# Fitting a minibinder to a PilZ domain

A phenylalanine sits on one strand of our target, a PilZ domain-containing protein from Bacillaceae, in a site it shares with prolines, an isoleucine and polar loop residues. Nothing here is measured in a laboratory: structures and binding outcomes alike are computed.

The target, possibly one domain of a longer protein: MADERRIEPFRYSFNEPLPGFYNKKLSPNISGPLQVKDISLNGLRFSCDENPDLSMKDEVLLSFIYHKETYSAEGRIIWISSDNRTMTCGVNVFMFPESLRNEIYRLGESLNKNKNFI

The starting minibinder, 93 residues long: MTLDELAKKLMKLVDEQSDKEVKKLAKIRKNGGKIKKEDIEEAAEVVLKEVLEEYEIELQKNSQKSLLESGEFKEYFKNLAKFVKIIIEERLN

The binder meets the target mainly through helices 1 and 4 and the loop leading into helix 4. Each variant swaps residues in the best design so far, beginning with the starting sequence.

## 1. D4T, F83L and I86Y

Would you expect D4T, F83L and I86Y to improve, impair or maintain binding? They are predicted to impair it greatly.

In the starting binder, Asp4 on helix 1 touches the target's Lys25. On helix 4, Phe83 covers the target's Pro19, Gly20, Phe21 and Pro33, and Ile86 also meets Pro33. The variant has no reliable pose, and no single swap can be blamed.

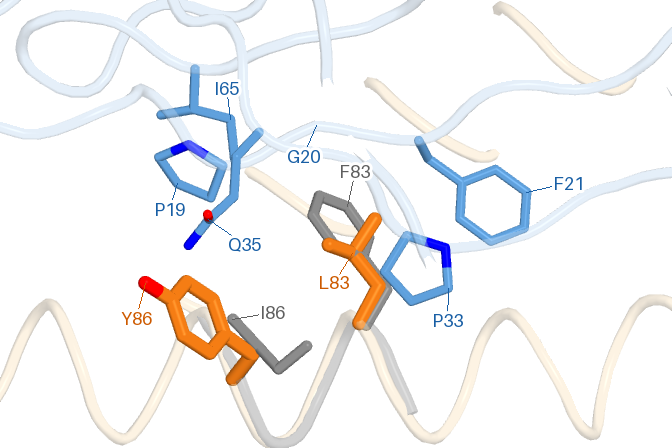
F83L and I86Y laid onto the earlier pose near the target's Pro19, Phe21 and Pro33, with old side chains gray, new ones orange and target residues blue. Throughout, dashed lines are the polar contacts of just the one model drawn; the description keeps to bonds found in a majority of the models.

## 2. N79I

Is the N79I variant better or worse at binding than the best design so far? It is predicted to be far worse.

The binder's Asn79, on helix 4, lies against the target's Phe21, Ser31 and Gly32, hydrogen bonding to Ser31's side chain and backbone. Isoleucine cannot make these bonds, which may be why the variant finds no convincing placement.

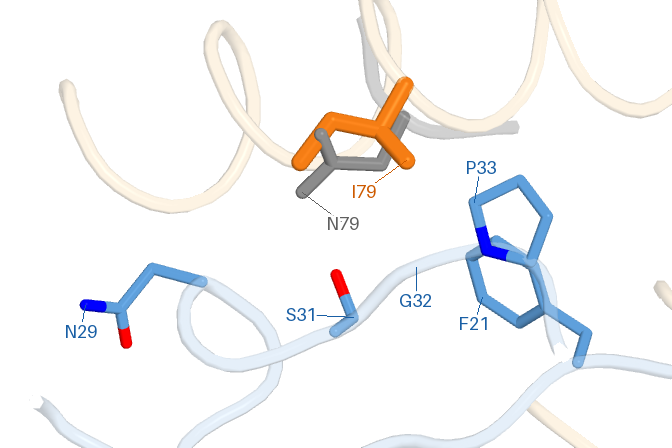
N79I laid onto the earlier pose beside the target's Phe21, Ser31 and Gly32.

## 3. A7P, E72K and F83E

Should we keep or toss A7P, E72K and F83E? Toss them; predicted binding falls sharply.

The binder's Ala7 only grazes the target, while its loop residue Glu72 touches the target's Asn29. With the swaps, the pose is uncertain. Proline could disrupt helix 1, lysine reverses the loop residue's charge, and glutamate replaces the Phe83 ring with a charge facing a nonpolar patch. Any might contribute.

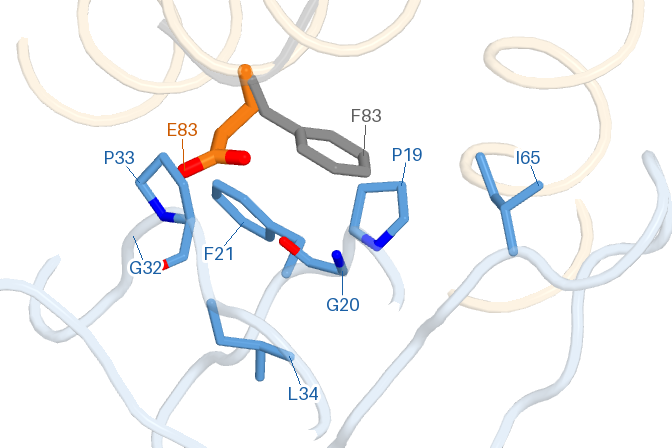
F83E laid onto the earlier pose near the target's Pro19, Gly20, Phe21 and Pro33.

## 4. F83N

How should F83N rank against the best design so far? Far below it in predicted binding.

This swap alone leaves the binder without a dependable pose. The target's Gly20 has no side chain, so a broad ring can lie close to the strand there, beside Phe21. Small, polar asparagine probably cannot cover that surface.

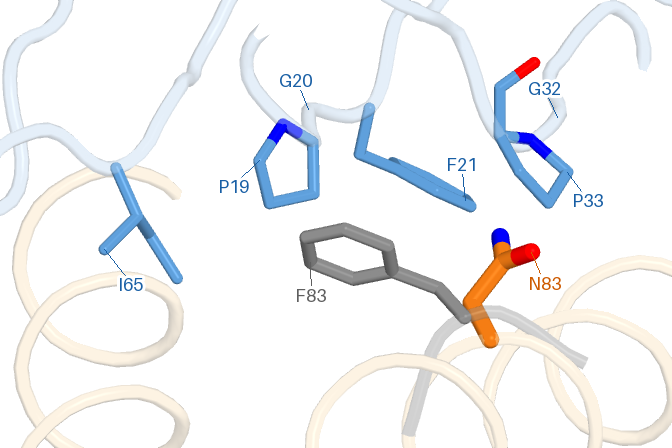
F83N laid onto the earlier pose near the target's Gly20, Phe21 and Pro33.

## 5. N79L

Does N79L make the binder hold the target better? No, predicted binding is worse.

The binder's Leu79 touches the target's Phe21, Gly32 and Pro33 but has no hydrogen bonds to Ser31. The pose shifts, drawing the binder's Phe83 off the target's Pro19, and Ile86 off Pro33. Leucine costs less than isoleucine, yet both results suggest this position needs its polar link.

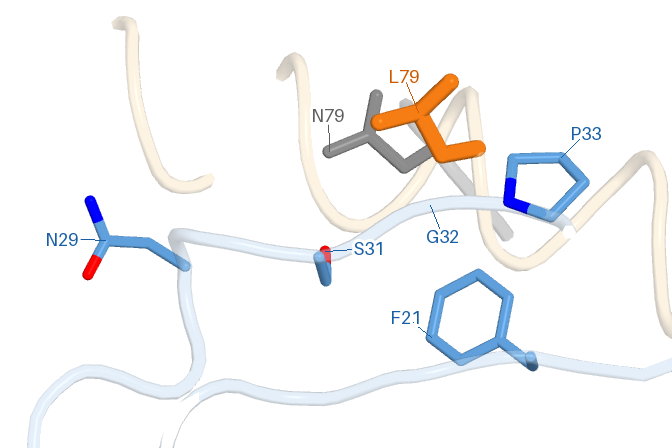
N79L beside the target's Phe21, Ser31, Gly32 and Pro33.

## 6. E90Y

Is E90Y likely to raise, lower or maintain binding? It is predicted to raise it, so this variant becomes the best design so far.

Near the end of helix 4, the binder's Glu90 touches the target's Pro19, and tyrosine keeps that partner. Aromatic rings stack well against proline, so the gain probably comes from a better match at the same contact.

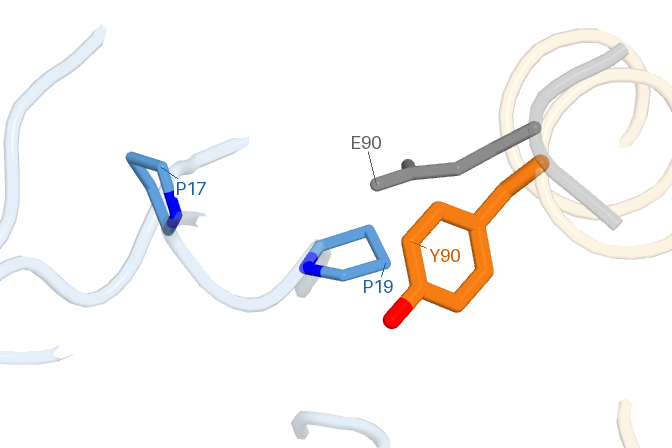
E90Y near the target's Pro17 and Pro19.

## 7. E72Y, I87K and Y90E

Does a variant with E72Y, I87K and Y90E bind better or worse? Far worse, the prediction says.

The binder's Tyr72 keeps the target's Asn29 but loses Pro28. Lys87, on helix 4, still meets the target's Ile65 and hydrogen bonds to Thr70, while the binder's Asp15 loses its own bond to that threonine. Glu90 leaves the target's Pro19 for Ile65. Undoing the tyrosine gain plausibly explains part of the drop.

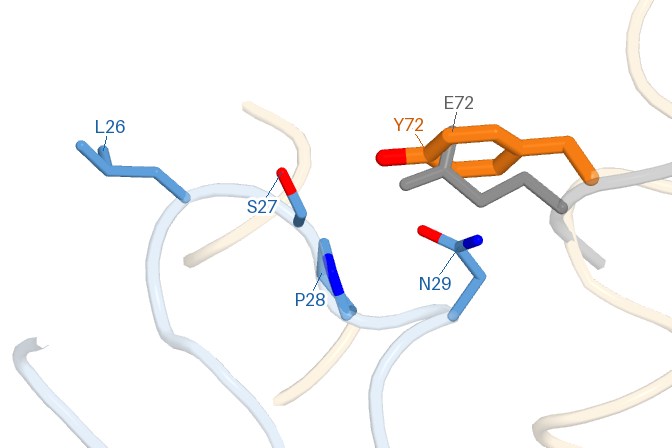
E72Y beside the target's Pro28 and Asn29.

## 8. D4K, M11R and E72N

Are D4K, M11R and E72N worth keeping? No, computed binding drops steeply.

In the best design so far, Asp4 hydrogen bonds to the backbone of the target's Leu26. Lys4 loses that bond and brings a like charge near the target's Lys25, though it forms a salt bridge with the target's Glu74. On helix 1, Met11 rests against the target's Phe21 and Ser63; Arg11 stays by Phe21 and bonds to Asn23, Ser63 and the Leu61 backbone. The binder's Asn72 loses the target's Pro28, and Asp15 lets go of Thr70. The new polar contacts apparently do not repay the losses.

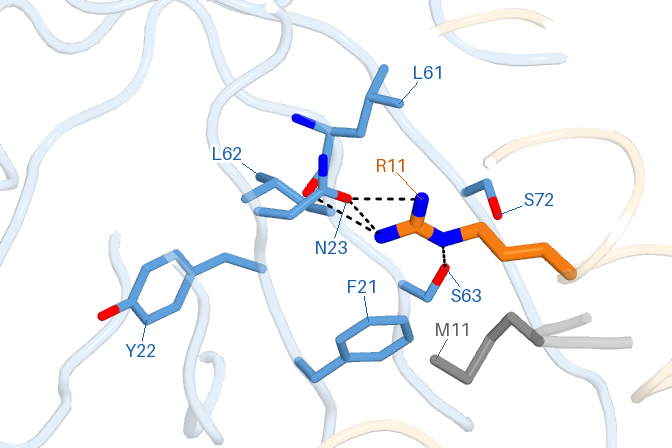
M11R among the target's Phe21, Asn23, Leu61 and Ser63.

## 9. K8N, N79I and I86L

Where does a variant with K8N, N79I and I86L rank? Its predicted binding is far below the best design so far.

The binder adopts a different pose. On helix 1, Asn8 lacks Lys8's contact with the target's Leu61 and its salt bridge to the target's Glu74. The binder's Ile79 ends up by the target's Ile65 and Lys68, away from Ser31, and Leu86 leaves Pro33. N79I is damaging alone, so the other swaps remain hard to judge.

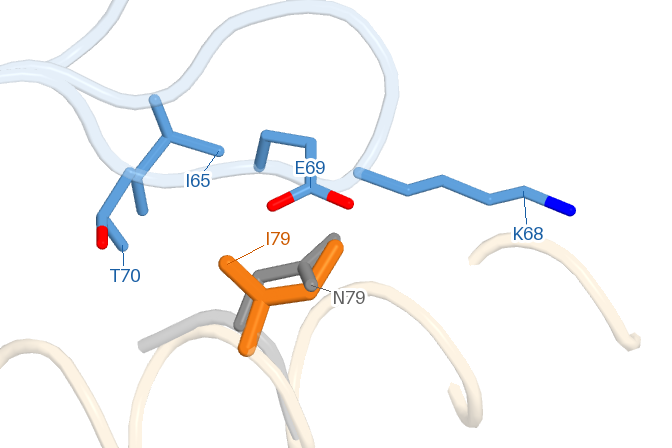
N79I near the target's Ile65 and Lys68, with the old binder laid onto the new pose.

## 10. D4V

Does D4V help the binder grip the target? No, binding is predicted to weaken.

The binder's Val4 touches the target's Lys25 and Leu61 but cannot hydrogen bond to the Leu26 backbone. Farther away, the binder's Tyr76 loses the target's Pro28, and Glu75 loses Asn29. Aspartate probably suits this spot by offering both a hydrogen bond acceptor and a negative charge beside the lysine.

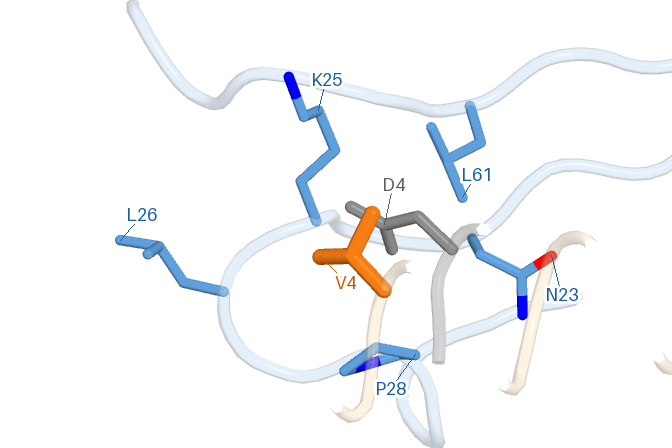
D4V near the target's Lys25, Leu26 and Leu61.

## 11. M11A, Y76M and Y90M

Will M11A, Y76M and Y90M improve, impair or maintain binding? They are expected to impair it severely.

No trustworthy pose emerges. Alanine shortens the binder's reach toward the target's Phe21. Methionines replace both the helix 4 ring of Tyr76, which meets the target's Phe21 and Pro28, and the ring of Tyr90 at Pro19. Lost nonpolar coverage is a plausible cause, though we cannot divide it among the swaps.

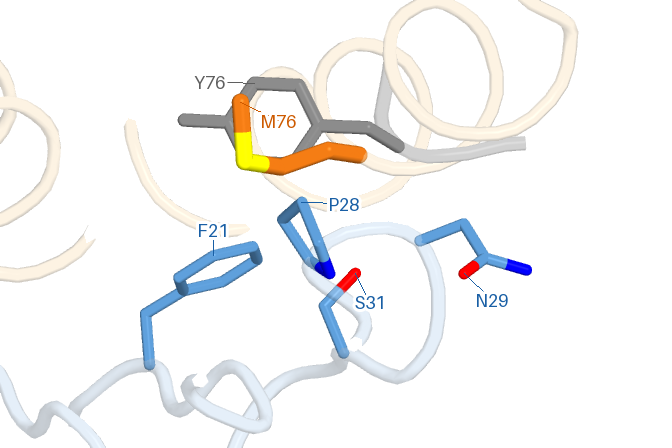
Y76M near the target's Phe21, Pro28 and Asn29.

## 12. L3F, L80G and Y90F

Is a variant with L3F, L80G and Y90F a stronger or weaker binder? It is predicted to be much weaker.

The pose shifts. On helix 1, Phe3 reaches the target's Pro28, which Leu3 only brushes, and the binder's Phe90 meets Pro19 and Ile65. Gly80 nearly gives up Leu80's contact with the target's Phe21. Glycine may also loosen helix 4, making it a suspect, though it is not tested alone.

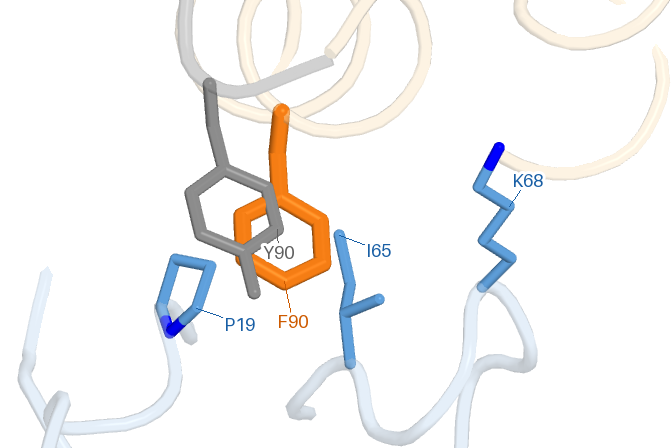
Y90F near the target's Pro19, Ile65 and Lys68.

## 13. Y90L

Do we keep or toss Y90L? Toss it; modelled binding worsens.

The binder's Tyr90 lies against the target's Pro19, whereas leucine merely skims Pro19, Ile65 and Lys68. Being nonpolar seems insufficient here: the side chain probably needs a ring's reach and flat face.

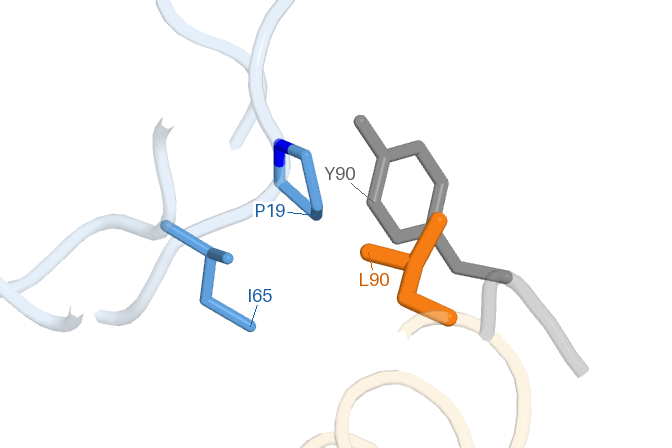
Y90L beside the target's Pro19 and Ile65.

## 14. F83Y

How does F83Y rank against the best design so far? Above it in predicted binding, so the swap is carried forward.

The binder's Tyr83 keeps a ring over the target's Gly20 and Phe21 but drops the contact with Pro19. No hydrogen bond to the target appears for its hydroxyl, so the contacts do not explain the gain.

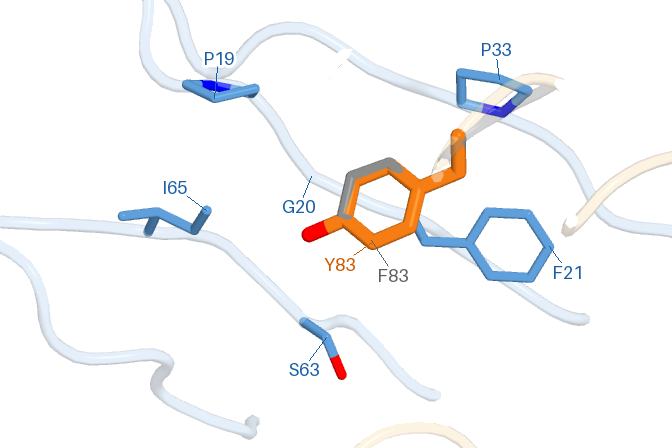
F83Y near the target's Pro19, Gly20 and Phe21.

## 15. Y90F

Does Y90F alone make the binder any better? No, predicted binding stays about the same, and Tyr90 remains.

Either ring on the binder touches the target's Pro19 and Ile65, so the hydroxyl appears dispensable. This also suggests that variant 12 suffers from its other swaps.

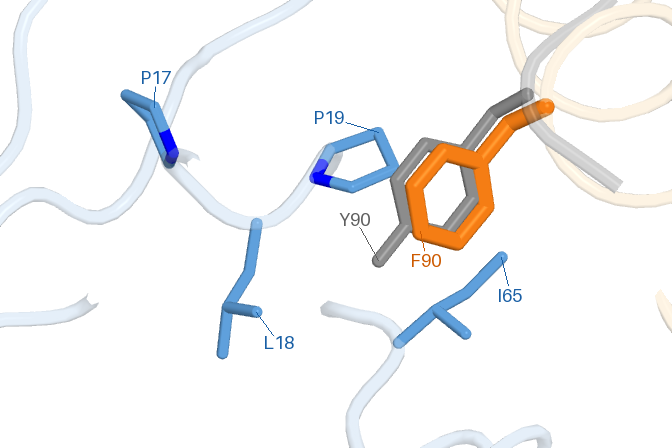
Y90F beside the target's Pro19 and Ile65.

## 16. A7T, D19R and E72D

Do you expect A7T, D19R and E72D to improve, impair or maintain binding? They are predicted to improve it, and all three are carried forward.

On helix 1, Thr7 reaches the target's Pro28. The binder's Asp19 has no steady partner, but the longer Arg19 hydrogen bonds to the backbone of the target's Lys68. In the loop, Asp72 trades Glu72's contacts with the target's Pro28 and Asn29 for a backbone hydrogen bond to Asn29. The binder's Lys74 and Glu75 gain backbone bonds to that asparagine too, while Lys82 loses the target's Pro33. These new links may outweigh the losses, but the credit belongs to the set.

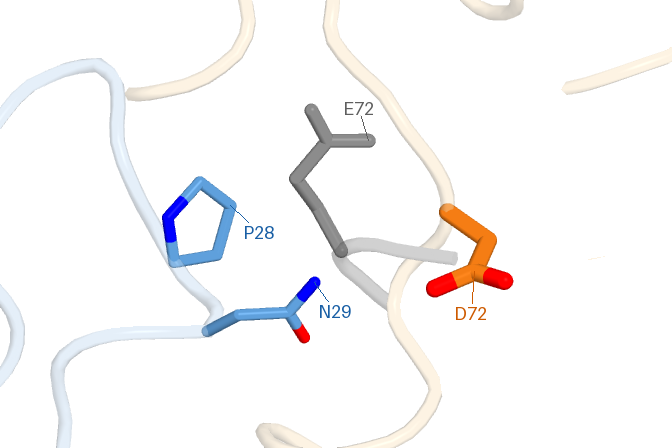
E72D beside the target's Pro28 and Asn29.

## 17. D15T, Y76S and Y83T

Is a variant with D15T, Y76S and Y83T better or worse than the best design so far? Its computed binding is far worse.

The binder's Thr15 preserves helix 1's hydrogen bond to the target's Thr70. Ser76 bonds to the backbone of the target's Pro28 but loses Phe21 and the backbone link to Asn29. The binder's Thr83 touches the target's Phe21 without covering Gly20. Removing both rings probably leaves this patch poorly covered, though no swap is isolated.

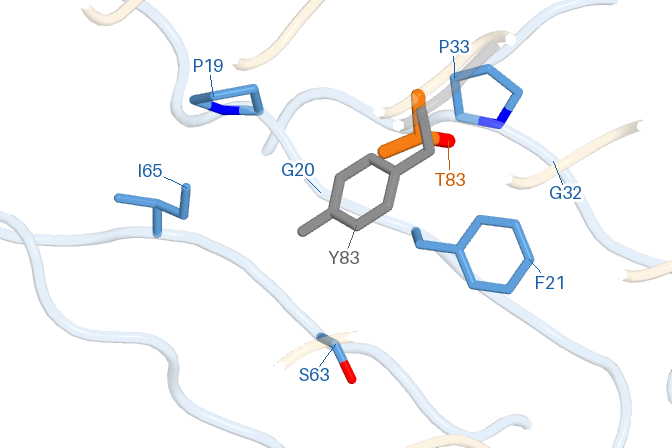
Y83T near the target's Gly20 and Phe21.

## What this target wants

The overall best is variant 16, which carries A7T, D19R, E72D, F83Y and E90Y. It is predicted to bind far better than the start, with a confidently modelled interface.

Its sequence: MTLDELTKKLMKLVDEQSRKEVKKLAKIRKNGGKIKKEDIEEAAEVVLKEVLEEYEIELQKNSQKSLLESGDFKEYFKNLAKYVKIIIEYRLN

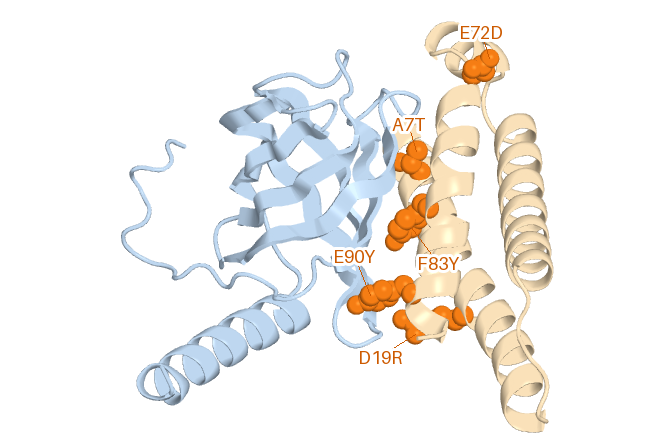
The whole final complex, with the target pale blue, the binder pale orange and side chains that differ from the start as orange spheres.

The predictions favor covering the target's Phe21 and nearby prolines with rings and other nonpolar side chains. Binder position 83 prefers an aromatic over Gly20 and Phe21, with tyrosine ahead of phenylalanine. Position 90 takes either ring against Pro19 and Ile65. The binder's Met11, Tyr76 and Leu80 also surround Phe21, although the case for them comes only from combined swaps.

Around that patch, the predictions favor specific polar partners: the binder's Asn79 for the target's Ser31, and Asp4 for Lys25 and the Leu26 backbone. Thr7, Arg19 and Asp72 are favored as a group, in a pose where the binder's backbone bonds to the target's Asn29. That pose also pairs the binder's Lys8 with the target's Glu74, and Asp15 with Thr70.

The predictions argue against nonpolar replacements at binder positions 4 and 79, and against giving up the rings at 83 and 90.